# Reshaping a nanobody against an SRPBCC domain-containing protein

The target is an SRPBCC domain-containing protein from Alphaproteobacteria: MKDIEISRTLGYPREMVWHALTDSGQLAAWLMPNDFRPEVGHRFTFTTKPAPGFDGIVRCEVLELSPPERLVISWRGGGLDTRVSFDLAETDEGTRLTLRHSGFAGLSNVIPRIALGFGWKDLLWKKLPGHLGAAGQSAPVAN

The binder starts as this nanobody: QVQLQESGGGLVQAGGSLRLSCAASGNTSSIKMMGWYRQAPGKEREFVAAINKGGRAFYADSVKGRFTISRDNAKNTVYLQMNSLKPEDTAVYYCASRGYRYWGQGTQVTVSS

Backbone model:
């Protein structure tokens, strides 16, 4: 089964995007309530609404952490036993974020994988940029 | 190769102002977003401000409204105007080119109360 891979350019410094991915309060604002800490081996959860076959809890572990450019977490729940990677590269305009969600297997993963594809696209095109803009990051008053 | 040289640091009273400069030399056509970072003794290096090629500026919350970043593309120089300085702004300030991960050697800013 193919991985989800989504890439986009965000008009913000890589450090701002990195903090939005690695601060528990910021993650809660654009992604889901959580107890994330930026420590390899830290186990944490994301909490969302339950659904048939899913108790609403995504169980995660920080697998890789290379500030400010790479985060890898495990993603277990609802019959999934997968991994998500976030890769950040600087560009002339800001930051290119690439999300990869991999490890989907078997027929039970087909519907969740499709739903996650749409969910991640909504998060990366709408929620995350909205969060970054709402954080009050604007040009200062000119001298 | 890109080389970055900071200047303009020093000792200033709280409430005072300093202007930092970062001159870039070498293969400057490859420079992407430019930034200022700072590191206080015993603390991790933190983001202060950045400016993209188009001149859009970004600031850490702790300095917003007090610091202004600007760039002169003809001189390949980035500036950080620091006003209303506080003792907690005391740090070594580093200029960085994020596209090539080049850093200057740093310039000390000390704000006395």
């Amino acid at each position: 089964m193919k991985d989800i891979e989504i890439s986009r350019t965000l008009g913000y410094p890589r450090e701002m995007v990195w903090h939005a991915l690695t601060d528990s309060g910021q993650l809660a604002a654009w992604l889901m309530p959580n107890d994330f800490r930026p420590e390899v081996g830290h186990r944490f959860t994301f909490t969302t609404k339950p659904a048939p076959g899913f108790d609403g809890i995504v169980r995660c572990e920080v697998l890789e952490l290379s500030p400010p450019e790479r985060l890898v977490i495990s993603w277990r729940g609802g019959g999934l036993d997968t991994r998500v990677s976030f890769d950040l590269a600087e560009t002339d305009e800001g930051t290119r974020l690439t999300l990869r969600h991999s490890g989907f297997a078997g027929l039970s993963n087909v519907i969740p994988r499709i739903a996650l594809g749409f969910g991640w696209k909504d998060l990366l095109w709408k929620k995350l940029p909205g969060h970054l803009g709402a954080a009050g990051q604007s040009a200062p008053v000119a001298n | 190769q890109v080389q970055l040289q900071e200047s303009g640091g020093g000792l200033v009273q709280a409430g005072g102002s300093l202007r930092l400069s970062c001159a870039a030399s070498g293969n400057t056509s490859s420079i992407k977003m430019m930034g200022w970072y700072r590191q206080a003794p015993g603390k991790e290096r933190e983001f202060v401000a950045a400016i993209n090629k188009g001149g859009r500026a970004f600031y850490a919350d702790s300095v917003k409204g007090r610091f202004t970043i600007s760039r002169d593309n003809a001189k390949n120089t980035v500036y950080l105007q620091m006003n209303s300085l506080k003792p907690e702004d005391t740090a070594v300030y580093y200029c960085a080119s994020r596209g090539y991960r080049y850093w200057g050697q740093g310039t000390q800013v000390t704000v006395s109360s």

The site spans two stretches of the target. One runs from a loop (Gly11, Tyr12, Pro13) into a helix (Arg14, Glu15, Met16). The other is acidic, running from Glu90 on a strand into a loop (Thr91, Asp92, Glu93, Gly94). Numbering is sequential along each chain and follows no antibody scheme.

All structures and binding outcomes here are computer predictions, with nothing measured. Each step makes replacements in the template, the best design so far.

## R56Y and R98H

The binder's Arg56, in CDR2, grazes target Gly11, Tyr12 and Gln137, while Arg98, in CDR3, forms a salt bridge with target Glu90. Would you expect R56Y with R98H to help this binder engage the target?

No, the pair is predicted to hinder engagement severely, and no reliable pose emerges. Mostly neutral histidine may forfeit the salt bridge, but either replacement could be responsible.

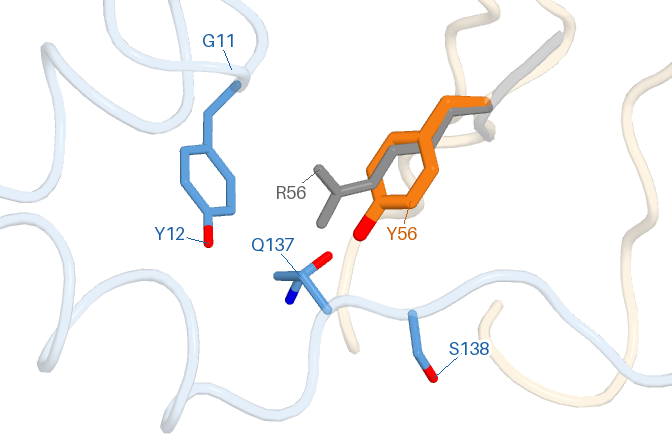
R56Y laid onto the template's pose near target Gly11, Tyr12 and Gln137, with the old side chain gray, the new orange and the target blue. Each close-up shows one of several predicted models, with close polar atoms joined by dashes; the description keeps to bonds found in a majority of the models.

## R56Y and F58R

Near the binder's Arg56, Phe58 of CDR2 rests against target Gly11, Tyr12, Pro13 and Met16. True or false: R56Y with F58R would cost some binding?

True, much of the predicted binding is lost, leaving no dependable placement. Charged arginine probably suits this largely nonpolar patch poorly, though Tyr56 may share the blame.

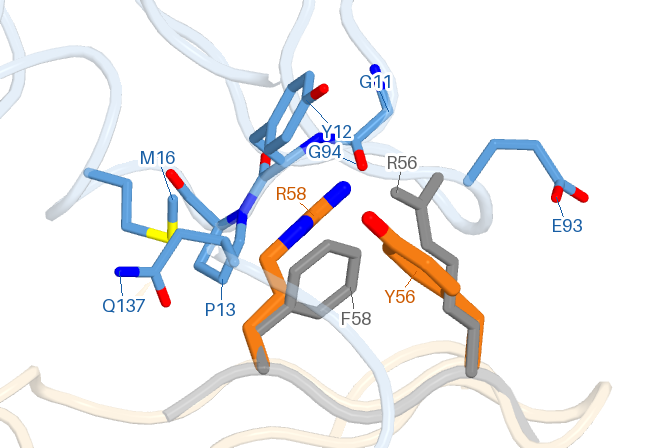
F58R and R56Y laid onto the template's pose near target Tyr12, Pro13 and Met16.

## F58Y

F58Y adds just a hydroxyl to the binder's ring over target Pro13 and Met16. Does it raise binding?

It doesn't; it lowers predicted binding, and the pose becomes uncertain. The patch may offer the hydroxyl neither room nor a partner.

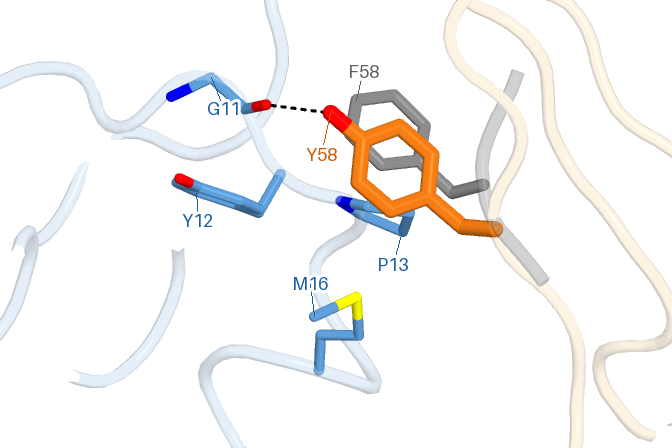
F58Y beside target Gly11, Tyr12, Pro13 and Met16.

## M33I and F58H

The binder's Met33, in CDR1, leans on target Pro13, as does its Phe58. Is binding gained or reduced with M33I and F58H?

Sharply reduced, in the prediction, with no trustworthy pose. The effect of Ile33 cannot be separated, but the setbacks with arginine, tyrosine and histidine together suggest that position 58 prefers a nonpolar ring.

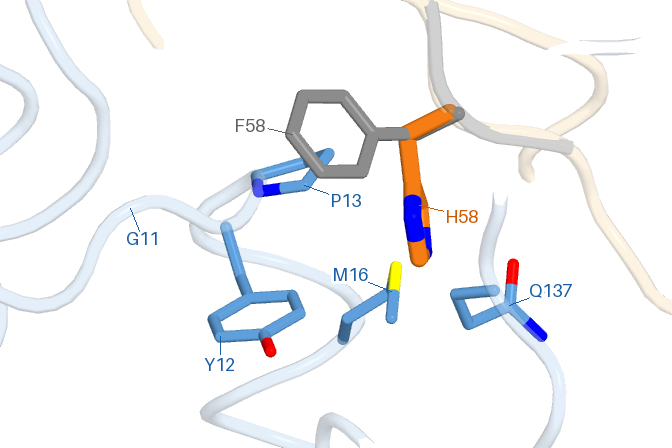
F58H laid onto the template's pose near target Tyr12, Pro13 and Met16.

## R101H

Arg101, in the binder's CDR3, bridges to target Glu69 but lies near the like charge of target Arg14. Would R101H likely compromise the binder's hold?

Yes, the modelled hold weakens and the placement is unclear. Losing the salt bridge perhaps outweighs any relief from repulsion.

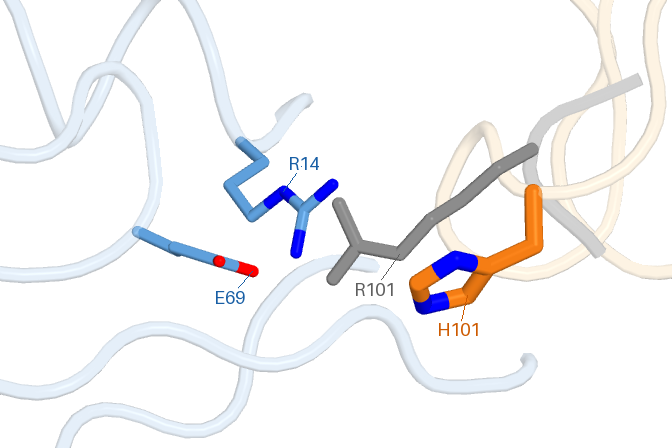
R101H with target Arg14 and Glu69.

## I31L and R56N

The binder's Ile31, in CDR1, has no lasting contact, and its Arg56 only brushes the target. Would you expect I31L with R56N to aid engagement?

Yes, the pair is predicted to help, and it enters the template. Neither new residue touches the target steadily, but the pose shifts, and binder Lys32 and Arg101 gain salt bridges to target Asp92 and Glu90, respectively. The benefit seems indirect and cannot be assigned to either replacement.

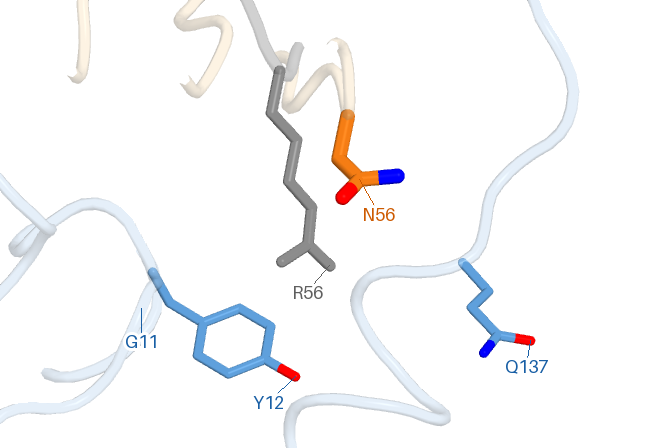
R56N near target Gly11, Tyr12 and Gln137.

## K32F and Y100H

The binder's Lys32, in CDR1, now bridges to target Asp92 and Glu93, while its Tyr100, in CDR3, lies against Asp92. True or false: K32F with Y100H would sacrifice binding?

True, computed binding falls steeply, and no convincing pose remains. Phenylalanine is plausibly a poor neighbor for two carboxylates, although His100 may contribute.

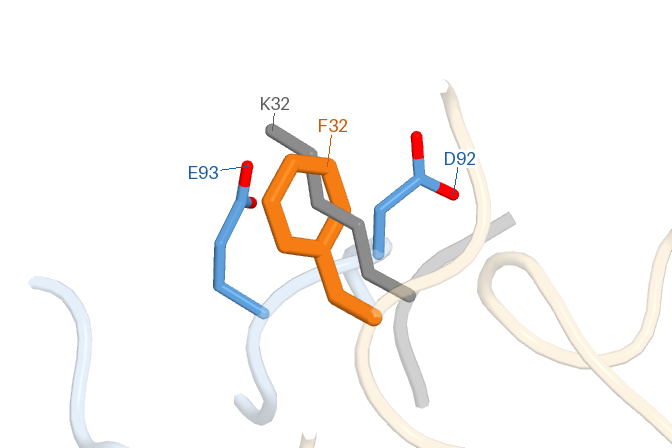
K32F beside target Asp92 and Glu93.

## Y100R

Y100R trades the binder's ring against target Asp92 for a positive side chain. Does it raise binding?

It doesn't; predicted binding is flat, so the template stands. Arg100 finds no steady partner. Binder Arg98 gains contact with target Pro13 while binder Lys32 loses its bridge to Asp92, changes that may cancel.

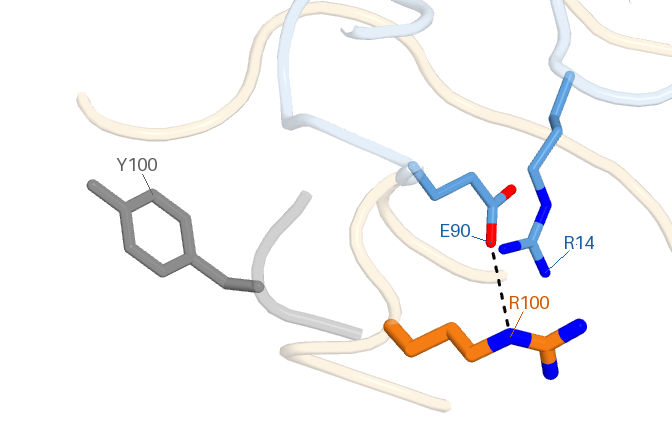
Y100R near target Arg14 and Glu90, with the old binder laid onto the new pose.

## K53S

In the template, Lys53 of CDR2 has no stable contact with the target. Is binding gained or reduced with K53S?

Gained, by prediction, and Ser53 is carried forward. The pose shifts, and serine hydrogen-bonds to target Glu93 through both backbone and side chain. The backbone of binder Met33 also bonds to Glu93, although binder Lys32 loses both salt bridges. A small polar residue apparently lets this carboxylate settle in close.

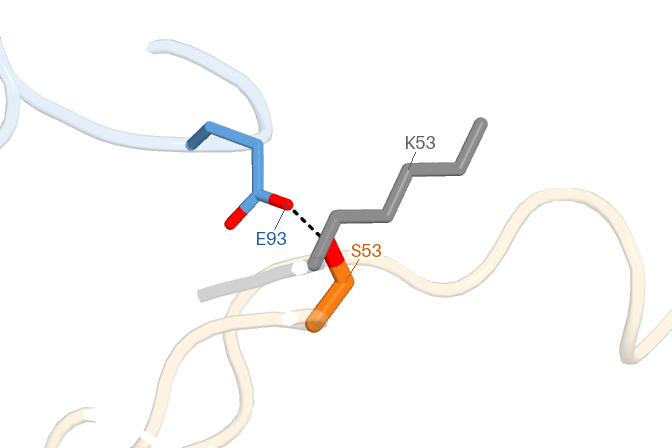
K53S with target Glu93.

## S53I and Y100S

The binder's Ser53 holds target Glu93, while its Tyr100 now just skims target Asp92. Would S53I with Y100S likely compromise the hold?

Yes, the hold is expected to loosen. Neither newcomer makes steady contact, and binder Met33 leaves Glu93 for target Tyr12 and Gly94. Losing the hydroxyl at 53 is a likely cause, though it is not isolated here.

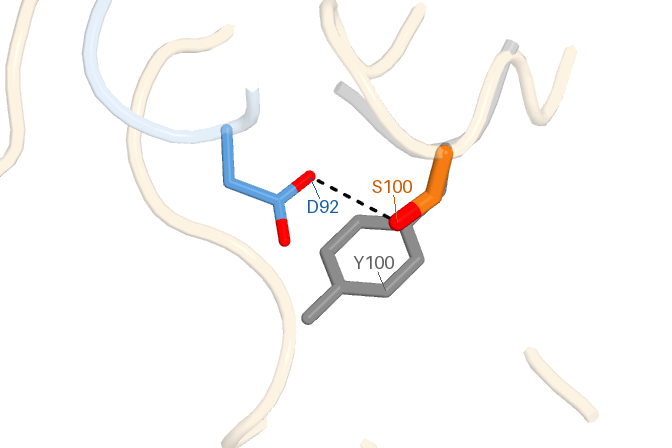
Y100S near target Asp92.

## L31I and R98K

The binder's Leu31 has no regular partner, but its Arg98 touches target Pro13 and bridges to Glu15 and Glu90. Would you expect L31I with R98K to help engagement?

No, predicted engagement seems unaffected, and the template is kept. Neither new residue contacts the target consistently, so the contacts do not explain why losing those bridges is tolerated.

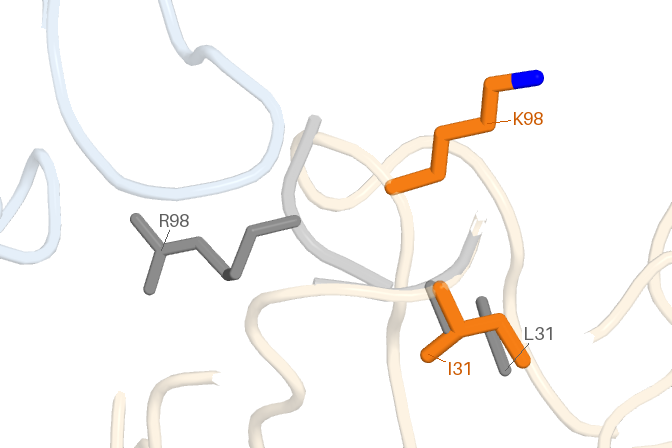
R98K and L31I, with the old binder laid onto the new pose and no target residue close enough to draw.

## K32R

The binder's Lys32 rests on target Asp92 and Glu93. True or false: K32R would cost some binding?

False; modelled binding is retained, and the template keeps lysine. Arginine preserves both contacts and adds a salt bridge to Glu93, perhaps worth little in competition with water.

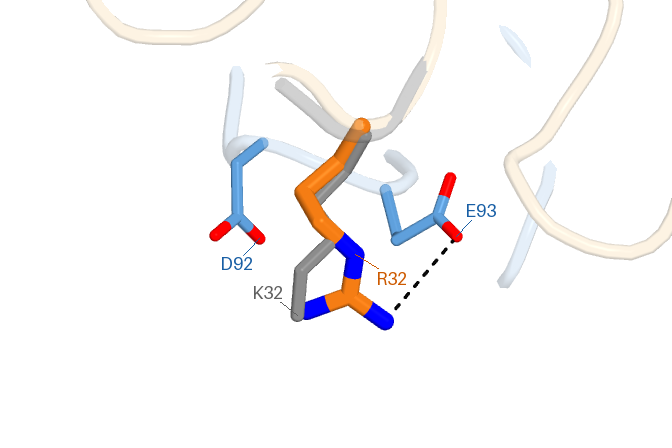
K32R beside target Asp92 and Glu93.

## G55N and R98L

The binder's Gly55, in CDR2, shares a backbone hydrogen bond with target Val141, and its Arg98 pairs with target Glu15 and Glu90. Do G55N and R98L raise binding?

They don't; computed binding is level, and neither is adopted. Asn55 has no lasting contact, while Leu98 lies against Glu90. Again, the salt bridges from position 98 appear dispensable in this template.

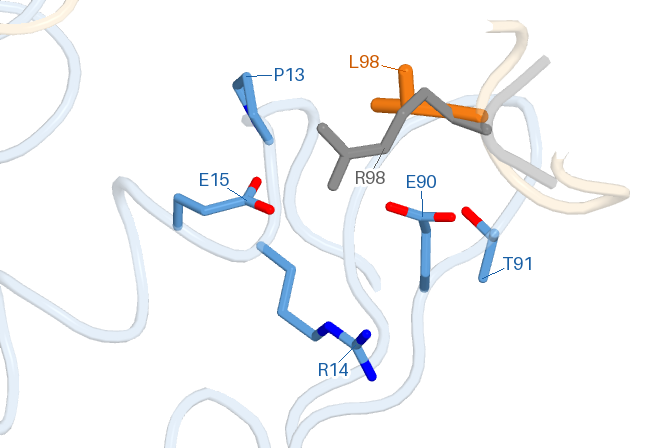
R98L near target Pro13, Glu15 and Glu90.

## G99E

Gly99, in the binder's CDR3, lightly touches target Thr91 and Asp92. Is binding gained or reduced with G99E?

Reduced, according to the prediction, even though glutamate presses against both residues and hydrogen-bonds to the Asp92 backbone. Adding negative charge beside an acidic loop probably costs more than those contacts return.

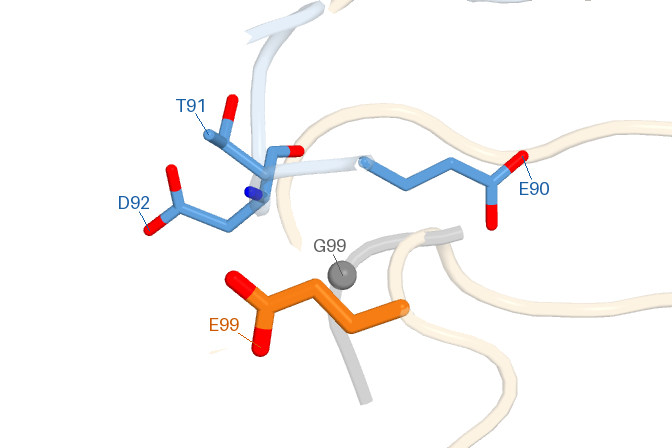
G99E with target Glu90, Thr91 and Asp92.

## S53K and R101Y

The binder's Ser53 bonds to target Glu93, while its Arg101 currently lacks a steady partner. Would S53K with R101Y likely compromise the hold?

Yes, the predicted hold is far weaker, with no reliable pose. Restoring lysine presumably undoes the Glu93 hydrogen bonds. Removing Arg101 may add to the loss, given the earlier setback with R101H.

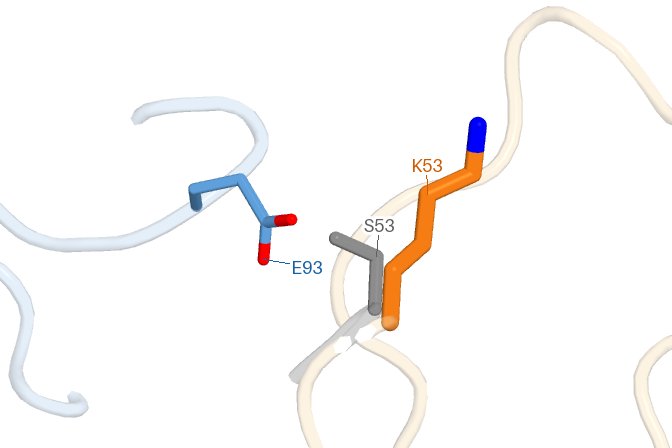
S53K laid onto the template's pose beside target Glu93.

## G99R and Y100T

The binder's Gly99 and Tyr100 both graze target Asp92. Would you expect G99R with Y100T to help engagement?

No, modelled engagement is about the same, and the template stays. Arg99 meets target Thr91 and bridges to Asp92, Thr100 makes no steady contact, and binder Arg101 gains a bridge to target Glu90. Position 99 seems to accept positive charge more readily than negative, though Thr100 clouds the comparison.

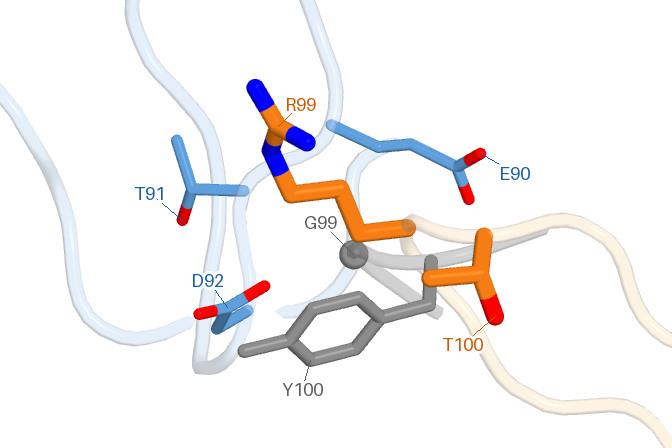
G99R and Y100T near target Glu90, Thr91 and Asp92.

## N56R and Y100R

The binder's Asn56 has no persistent contact, and its Tyr100 only brushes target Asp92. True or false: N56R with Y100R would cost binding?

False; predicted binding improves, and both join the template. Arg56 skims target Tyr12 and Gly133, Arg100 skims Asp92, and binder Arg98 loses its packing against target Glu90. These contacts do not explain the gain. Extra positive charge near an acidic surface may help, although Y100R alone makes no difference in an earlier template.

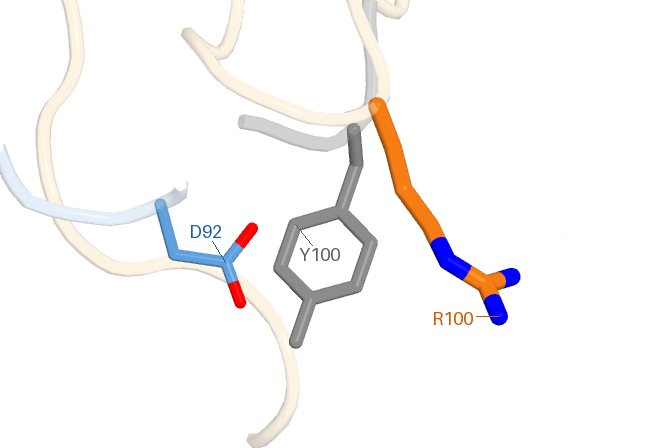
Y100R near target Asp92.

## K32L and N52Y

The binder's Lys32 lies along target Asp92 and Glu93, and its Asn52, in CDR2, just reaches Glu93. Do K32L and N52Y raise binding?

They don't; they greatly lower predicted binding, leaving the pose unresolved. As with K32F, a nonpolar residue may suit the acidic loop badly, and bulky Tyr52 could crowd Glu93.

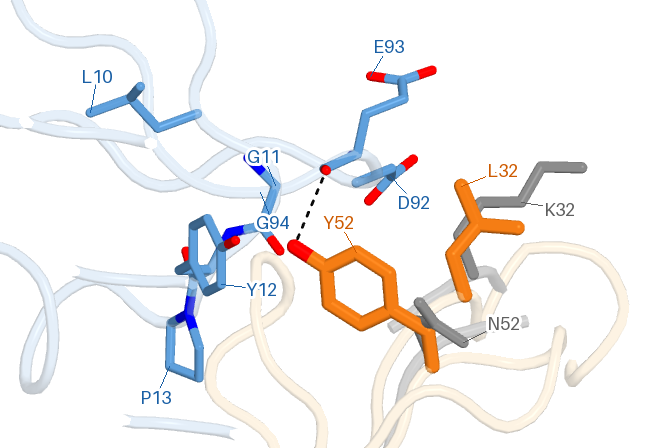
N52Y and K32L near target Tyr12, Pro13, Asp92 and Glu93.

## The resulting design

The best design comes from the N56R and Y100R step: QVQLQESGGGLVQAGGSLRLSCAASGNTSSLKMMGWYRQAPGKEREFVAAINSGGRAFYADSVKGRFTISRDNAKNTVYLQMNSLKPEDTAVYYCASRGRRYWGQGTQVTVSS

It differs from the start by I31L, K53S and Y100R, since position 56 returns to arginine. Its predicted binding is far better than the starting design's, and its interface is modelled with confidence.

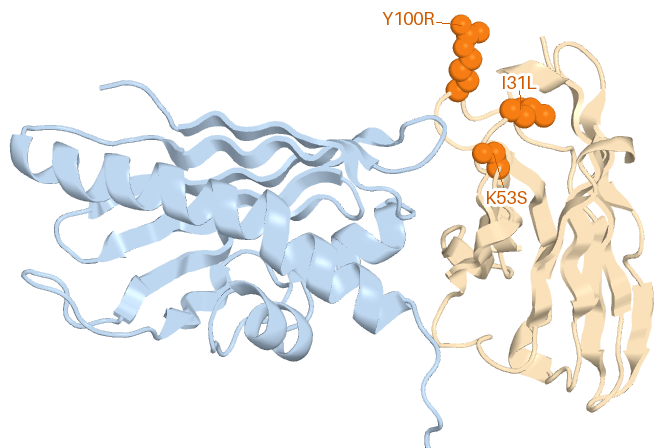
The final complex, with the target pale blue, the binder pale orange and side chains that differ from the start as orange spheres.

## What does this target want from a binder?

The predictions favor nonpolar cover for target Pro13, supplied by binder Met33, Phe47 and Phe58, with binder Tyr37 hydrogen-bonding to target Glu15 nearby. At the acidic loop, they favor a small hydrogen-bond donor at binder position 53 for target Glu93. The backbones of binder Met33 and Gly99 also pair with those of target Asp92 and Thr91.

Around this core, they favor positive side chains on the binder: lysine or arginine at 32, arginine at 101, and arginines together at 56 and 100. Position 98 tolerates lysine or leucine in a template carrying Ser53, and an added salt bridge does not guarantee a gain.

They disfavor added polarity at binder position 58 and negative charge at 99. On the evidence of paired replacements only, nonpolar side chains at 32 and 53 also look best avoided.